The starting design was a 64-residue helical minibinder, modelled against an SRPBCC family protein from Nocardioides.

Target sequence: MRYAQTATTSAPVQRLWAAVIDVERWPEWMETYESVRRNQPGPLRPGHTAHVKQKGLAGGDWTVTEFDEGSVFSWENVKPGVRFVGRHAVAAEPSGGSRVMLSFEASGPLSGLVRLFYGRKVRAYLDIEAARLAAAAVKVA

Starting design: MKLSEAVELLENEGTREEVLDYIRGFLRNPMEMTDEEIEDPLSKATIKHAAVIYAHAVRYKASQ

Modelled complex:
Amino acid sequence: MRYAQTATTSAPVQRLWAAVIDVERWPEWMETYESVRRNQPGPLRPGHTAHVKQKGLAGGDWTVTEFDEGSVFSWENVKPGVRFVGRHAVAAEPSGGSRVMLSFEASGPLSGLVRLFYGRKVRAYLDIEAARLAAAAVKVA
Amino acid sequence: MKLSEAVELLENEGTREEVLDYIRGFLRNPMEMTDEEIEDPLSKATIKHAAVIYAHAVRYKASQ
């Protein structure tokens, strides 16, 4: 299963990125999150983990697998029979402002059932989360 | 376990509930689902869907 969504904002890319990496604050902006609790102090980097709980989904620990400052971070949750990857990227718009690009992947022998049972919810959540992160980038202005 | 064997056990009324209970156990641990999170997809699953989970759960437990 794979799904991606984008949203644009008038905010500069640095402010959008700040919202994207401030993961423990996501529940303040995105109603799809119940909690995000980081397990290590300091700036996000590969190998750091966070416990993530979203409404109507199983909670679990996600491990940062990719981190390019100002550009992209990804994390994964690996369970028997299925691997989940969340990717979060930002870019400046040629016309001004910036965009956030979110993607979700589920792979492994059980991933087809994840798509069947949870595909609609996952797509709806990514649509909401892209819009809410874009809005959070301008809210403090 | 073969998918066809799992389907046969789920189609058989004498073994179906034992297989469903095994699936629930796997979804509870190691998949870390709550009882509400388990019953929603199971109430919607076809026999084929449940068989995929069961065959995987049996192989996983055998590897522990």

The binder sat across a target helix and nearby loops and strands. Its Pro41, Ala45, His49, Val52 and Ile53 covered a hydrophobic patch formed by target Leu113, Leu116 and Phe117. Binder Phe26, Pro30, Met31 and Tyr60 surrounded target Pro80, while binder Glu32 and Glu37 formed salt bridges with target Lys79 and Lys53, respectively. All structures and binding effects described here were computed, not measured.

## Mutant 1: Met31Ala + Ile53Ala

Met31Ala + Ile53Ala ranked far worse than the starting design. Binder Met31, in helix 2, had rested against target Lys79 and Pro80, and Ile53, in helix 4, against target Leu113. The mutant could not be placed reliably, perhaps because the small alanines removed hydrophobic surface from both patches.

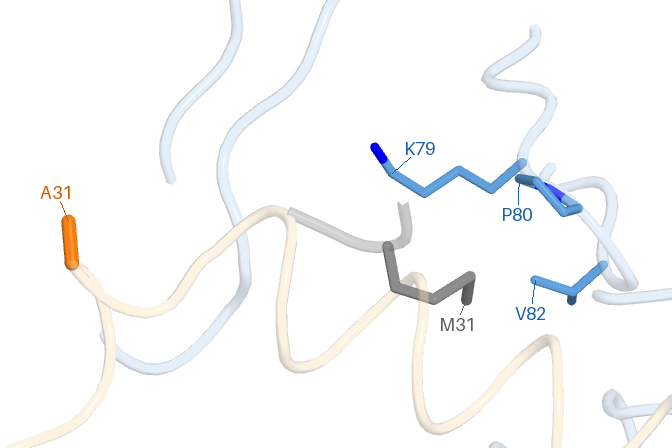
Met31Ala overlaid on the earlier pose, with the old side chain in gray, the new one in orange, and target Lys79, Pro80 and Val82 in blue. The close-ups each come from a single predicted structure, whose polar contacts are dashed; the text counts only contacts that most of the models share.

## Mutant 2: His56Tyr

His56Tyr was predicted to bind far better and became the working design. In helix 4, histidine had touched target Gly81 and Leu110. Tyrosine kept both, reached target Pro80 and Pro109, and hydrogen-bonded to the Gly81 backbone, so its longer reach may have helped. Elsewhere, binder Met31 gained a backbone hydrogen bond to target Lys79, and binder Glu37 shifted from target Ala58 to Gly56.

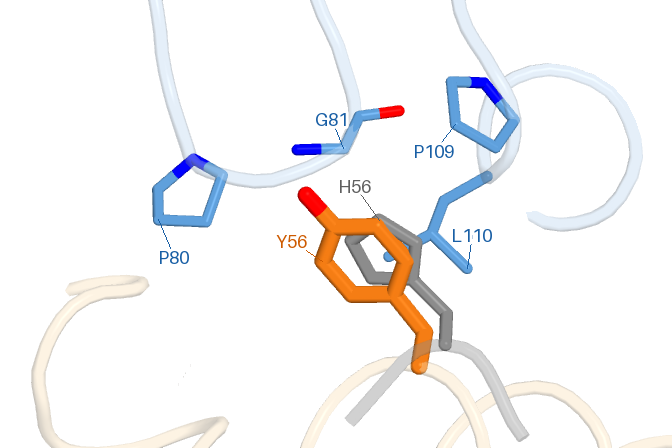
His56Tyr with target Pro80, Gly81, Pro109 and Leu110.

## Mutant 3: Glu37Tyr

Glu37Tyr scored far below the working design. This helix 3 glutamate had paired with target Lys53 and lain against Gly56. A neutral ring cannot form that salt bridge, which may be why no dependable pose emerged.

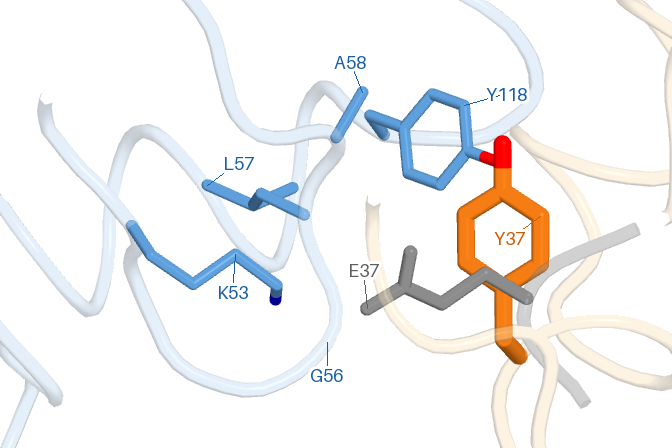
Glu37Tyr overlaid on the earlier pose, near target Lys53, Gly56 and Tyr118.

## Mutant 4: Pro30Met + His49Tyr

Pro30Met + His49Tyr underperformed severely in silico. Binder Pro30, in helix 2, had met target Pro80, and His49, in helix 4, had spanned target Leu113, Leu116 and Phe117. Either larger side chain might have fitted poorly, but the pose was too uncertain to tell.

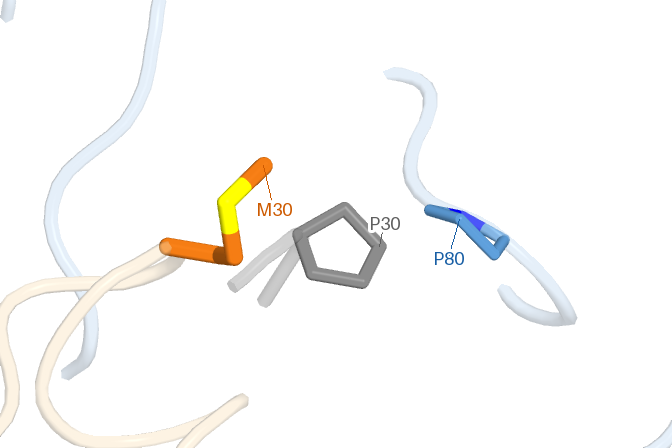
Pro30Met overlaid on the earlier pose, beside target Pro80.

## Mutant 5: Met31Glu + Glu37Leu

Met31Glu + Glu37Leu was expected to hurt binding greatly. It put a charge where methionine had nestled against target Lys79 and Pro80, and removed the charge facing target Lys53. No reliable complex resulted, and either mutation could have been responsible.

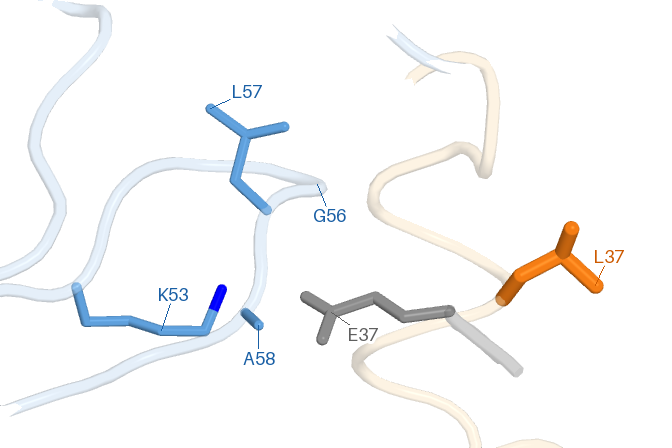
Glu37Leu overlaid on the earlier pose, near target Lys53, Gly56, Leu57 and Ala58.

## Mutant 6: Asn29Glu + Tyr56Gln

Asn29Glu + Tyr56Gln ranked better, and both mutations entered the working design. Binder position 29, in helix 2, had no consistent target contact before or after. Gln56 kept target Pro109 and Leu110 but gave up Pro80 and Gly81, including the hydrogen bond. The backbone hydrogen bond to target Lys79 passed from binder Met31 to Pro30, and Met31 left target Pro80.

Tyrosine's ring and hydrogen bond thus appeared dispensable, while reaching Pro109, as both tyrosine and glutamine did, may have mattered more. The contacts did not explain the further gain, which could have come from either mutation.

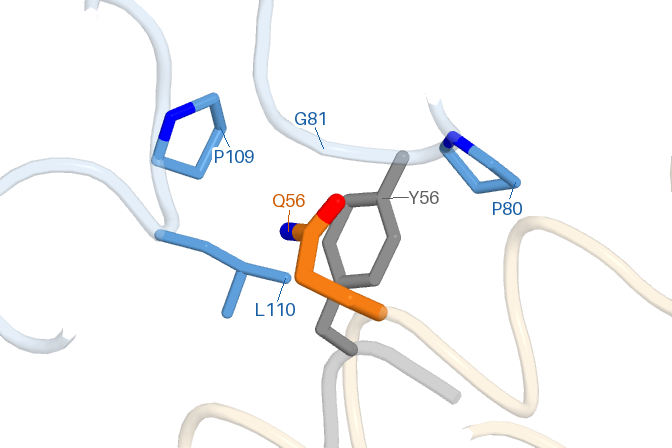
Tyr56Gln with target Pro80, Gly81, Pro109 and Leu110.

## Mutant 7: Pro41Leu

Pro41Leu outperformed the working design in silico and was carried forward. Both residues lay against target Phe117. Binder Lys44 now joined that contact, and Met31 regained its backbone hydrogen bond to target Lys79. Proline restricts the backbone, so replacing it may have let helix 3 settle more favorably.

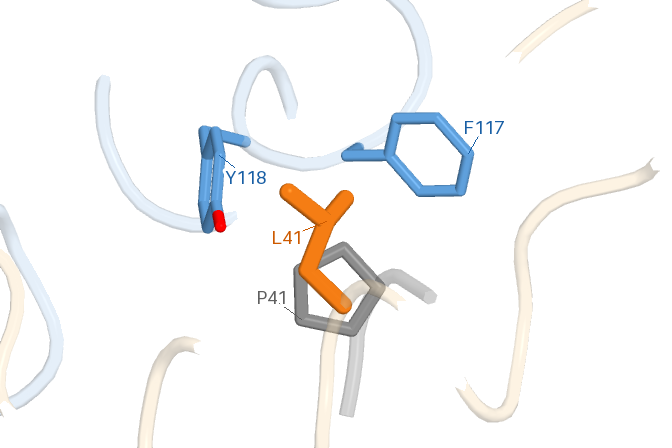
Pro41Leu with target Phe117 and Tyr118.

## Mutant 8: Leu41Thr

Leu41Thr ranked about level with the working design, so leucine stayed. Threonine still touched target Phe117 and added a hydrogen bond to Tyr118, while binder Glu37 reached target Leu57. The new bond may only have offset the cost of taking polar groups out of water.

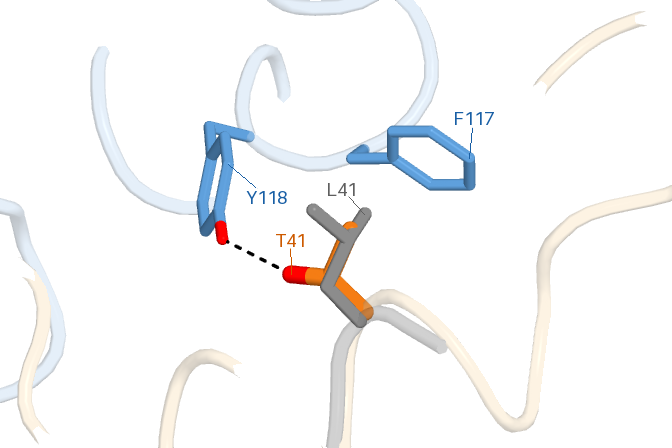
Leu41Thr with target Phe117 and Tyr118.

## Mutant 9: Met31Ser

With Met31Ser, the design was predicted to bind far worse. Methionine had engaged target Lys79 through packing and a backbone hydrogen bond, whereas the mutant had no trustworthy placement. Serine offers the same backbone groups, so the long nonpolar side chain probably mattered, consistent with the earlier alanine and glutamate double mutants.

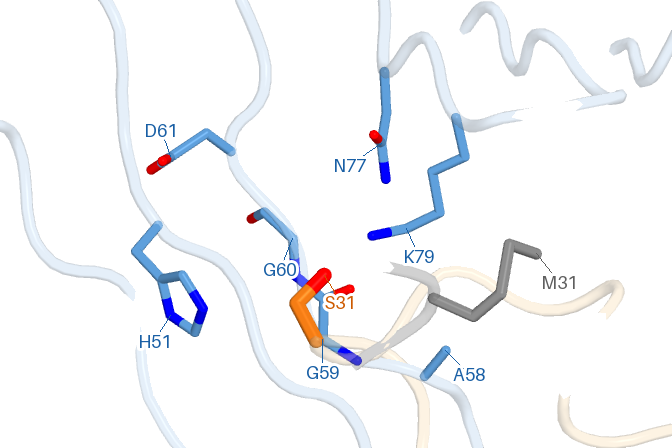
Met31Ser overlaid on the earlier pose, near target His51, Gly59, Asp61 and Lys79.

## Mutant 10: Tyr22Leu + His49Gln

Tyr22Leu + His49Gln left the ranking essentially unchanged and was not kept. Binder position 22, in helix 2, made no lasting target contact with either side chain. Gln49 retained target Leu113 and Phe117 but lost Leu116, suggesting that neither that contact nor a ring was essential.

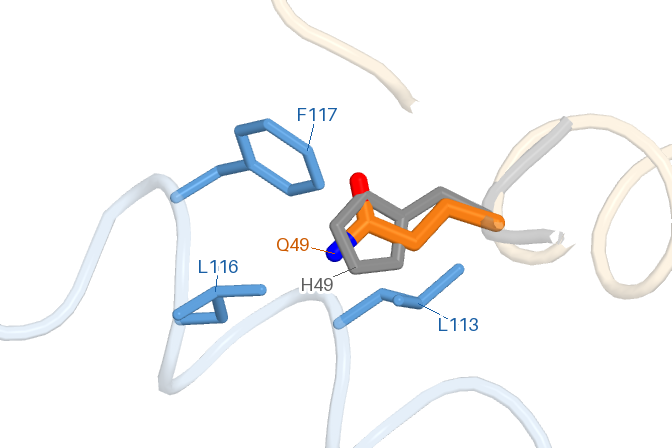
His49Gln with target Leu113, Leu116 and Phe117.

## Mutant 11: Glu32Pro + Glu37Val

Glu32Pro + Glu37Val scored far below the working design. From its loop, binder Glu32 had paired with target Lys79 and hydrogen-bonded to target His51 and, backbone to backbone, Gly59. Binder Glu37 had paired with target Lys53. The mutant adopted a different pose, with neither new residue steadily engaged. Losing both charges, along with a backbone NH at the proline, plausibly unseated it.

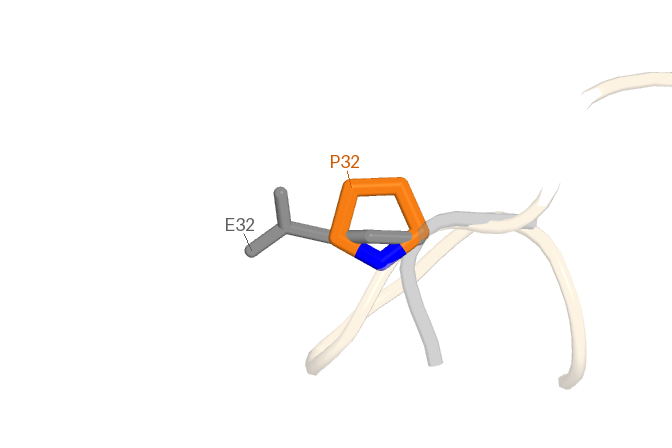
Glu32Pro with the old binder overlaid on the new pose and no target residue near enough to draw.

## Mutant 12: Glu37Tyr

Glu37Tyr, now made in the updated working design, again ranked far worse. This time a pose emerged: tyrosine kept target Gly56 but lost the Lys53 salt bridge. Binder Glu32 also lost its hydrogen bonds to target His51 and Gly59, and binder Met33 left target Ala58, although binder Leu41 gained target Tyr118. The salt bridge may therefore have helped hold the neighboring binder loop in place.

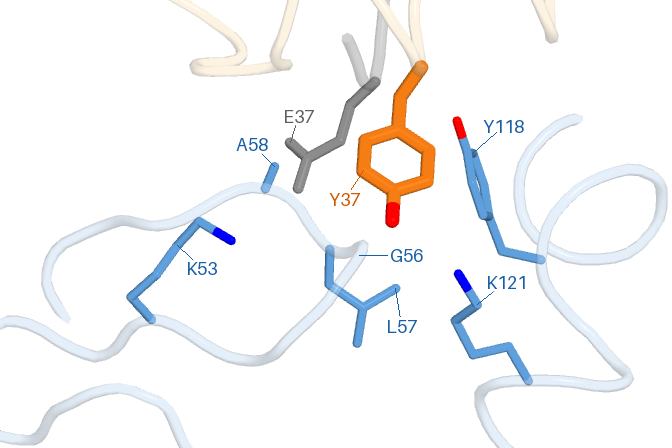
Glu37Tyr with target Lys53, Gly56, Tyr118 and Lys121.

## Mutant 13: Ala45Thr + Tyr60Met

Ala45Thr + Tyr60Met underperformed in silico by a wide margin. Binder loop position 45 only grazed target Phe117 before and after, and position 60, in helix 4, stayed against target Pro80. Binder Gln56 traded target Pro109 for Gly81, and Met33 lost target Ala58. These modest shifts did not clearly explain so large a drop.

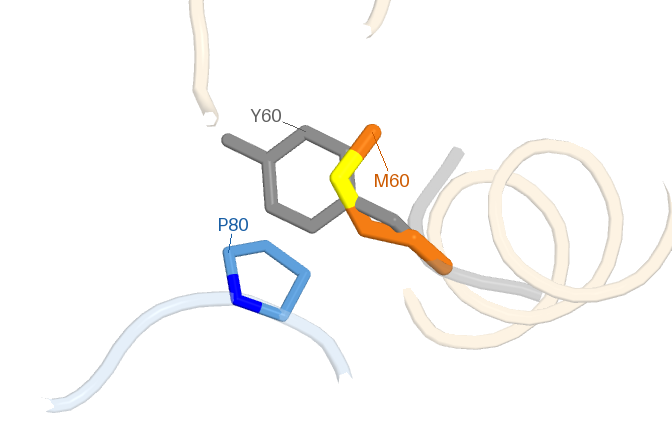
Tyr60Met with target Pro80.

## Mutant 14: Leu41Met

Leu41Met was predicted to bind about equally well, and leucine was retained. Methionine preserved the contact with target Phe117. The similar results for leucine, threonine and methionine suggested that the earlier gain came mainly from removing proline.

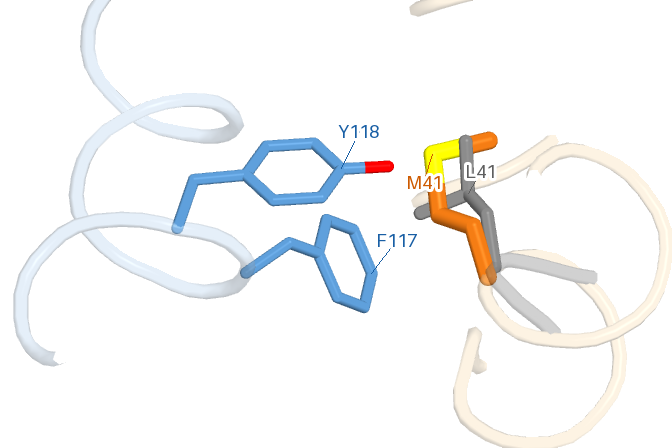
Leu41Met with target Phe117 and Tyr118.

## Mutant 15: Glu37Lys + Leu41Ile

Glu37Lys + Leu41Ile was expected to hurt badly. Binder Ile41 still met target Phe117, but Lys37 lay against target Tyr118 instead of Lys53 and Gly56. Binder Met31 and Glu32 lost their hydrogen bonds to the target. Repulsion between Lys37 and target Lys53 was the likelier cause, though the mutations were not tested separately.

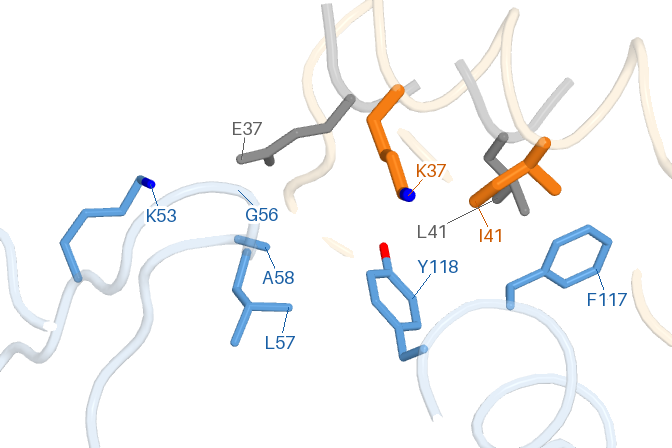
Glu37Lys + Leu41Ile with target Lys53, Gly56, Phe117 and Tyr118.

## Mutant 16: Met33Ile + Val52Glu

Met33Ile + Val52Glu ranked far worse. Binder loop position 33 moved from target Ala58 to Pro109, and position 52, in helix 4, left target Leu113 for a salt bridge with Lys79. Binder Phe26 lost target Leu110, Leu41 lost target Phe117, and Met31 lost its backbone hydrogen bond. A carboxylate is costly to bury against leucine, which may have driven this rearrangement, though Ile33 could have contributed.

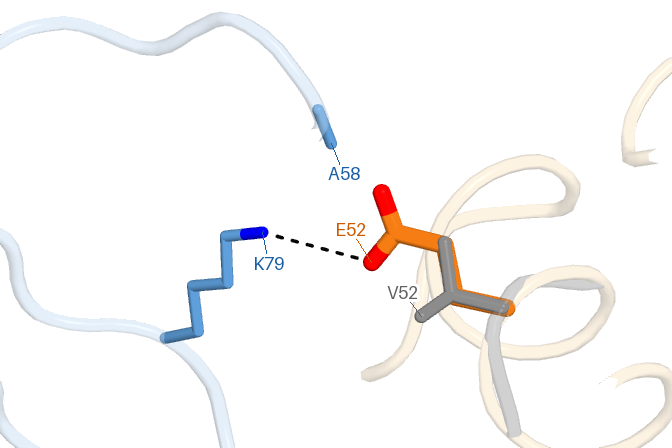
Val52Glu with the old binder overlaid on the new pose, near target Ala58 and Lys79.

## The final design

The best design overall was mutant 7, which carried Asn29Glu + Pro41Leu + His56Gln relative to the starting design and was predicted to bind far better than it.

Final design: MKLSEAVELLENEGTREEVLDYIRGFLREPMEMTDEEIEDLLSKATIKHAAVIYAQAVRYKASQ

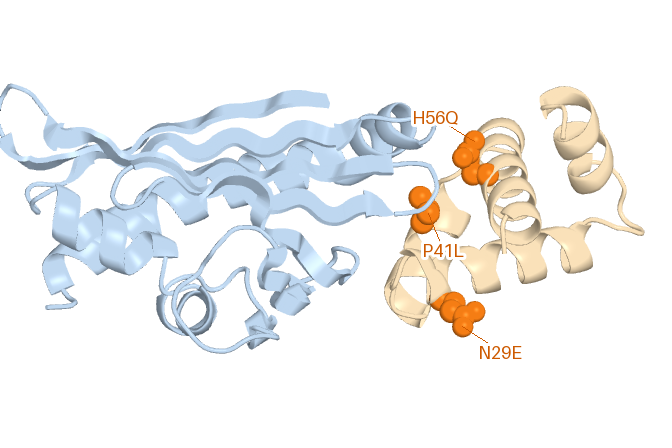
The final complex, with the target in pale blue, the binder in pale orange, and side chains that differ from the start as orange spheres.

## What this target wants

The predictions favored glutamates at binder positions 37 and 32, facing target Lys53 and Lys79, with the clearest evidence for Glu37. They also favored the long nonpolar Met31 against target Lys79. Binder Phe26, Pro30 and Tyr60 enclosed target Pro80, and Val52 and Ile53 covered target Leu113, although none of these largely hydrophobic residues was tested alone.

Other positions were more flexible. At 56, tyrosine or glutamine reached target Pro109 and Leu110, with glutamine ranking best alongside Glu29. At 41, leucine, threonine or methionine suited target Phe117 better than proline did. At 49, histidine could give way to glutamine, at least together with Leu22.

The predictions argued against removing or reversing the charge at 37, shortening Met31 and, less certainly, placing a charge against target Leu113. They favored keeping both the lysine pairings and the hydrophobic cover intact, since a new hydrogen bond or salt bridge elsewhere was no guarantee of a better rank.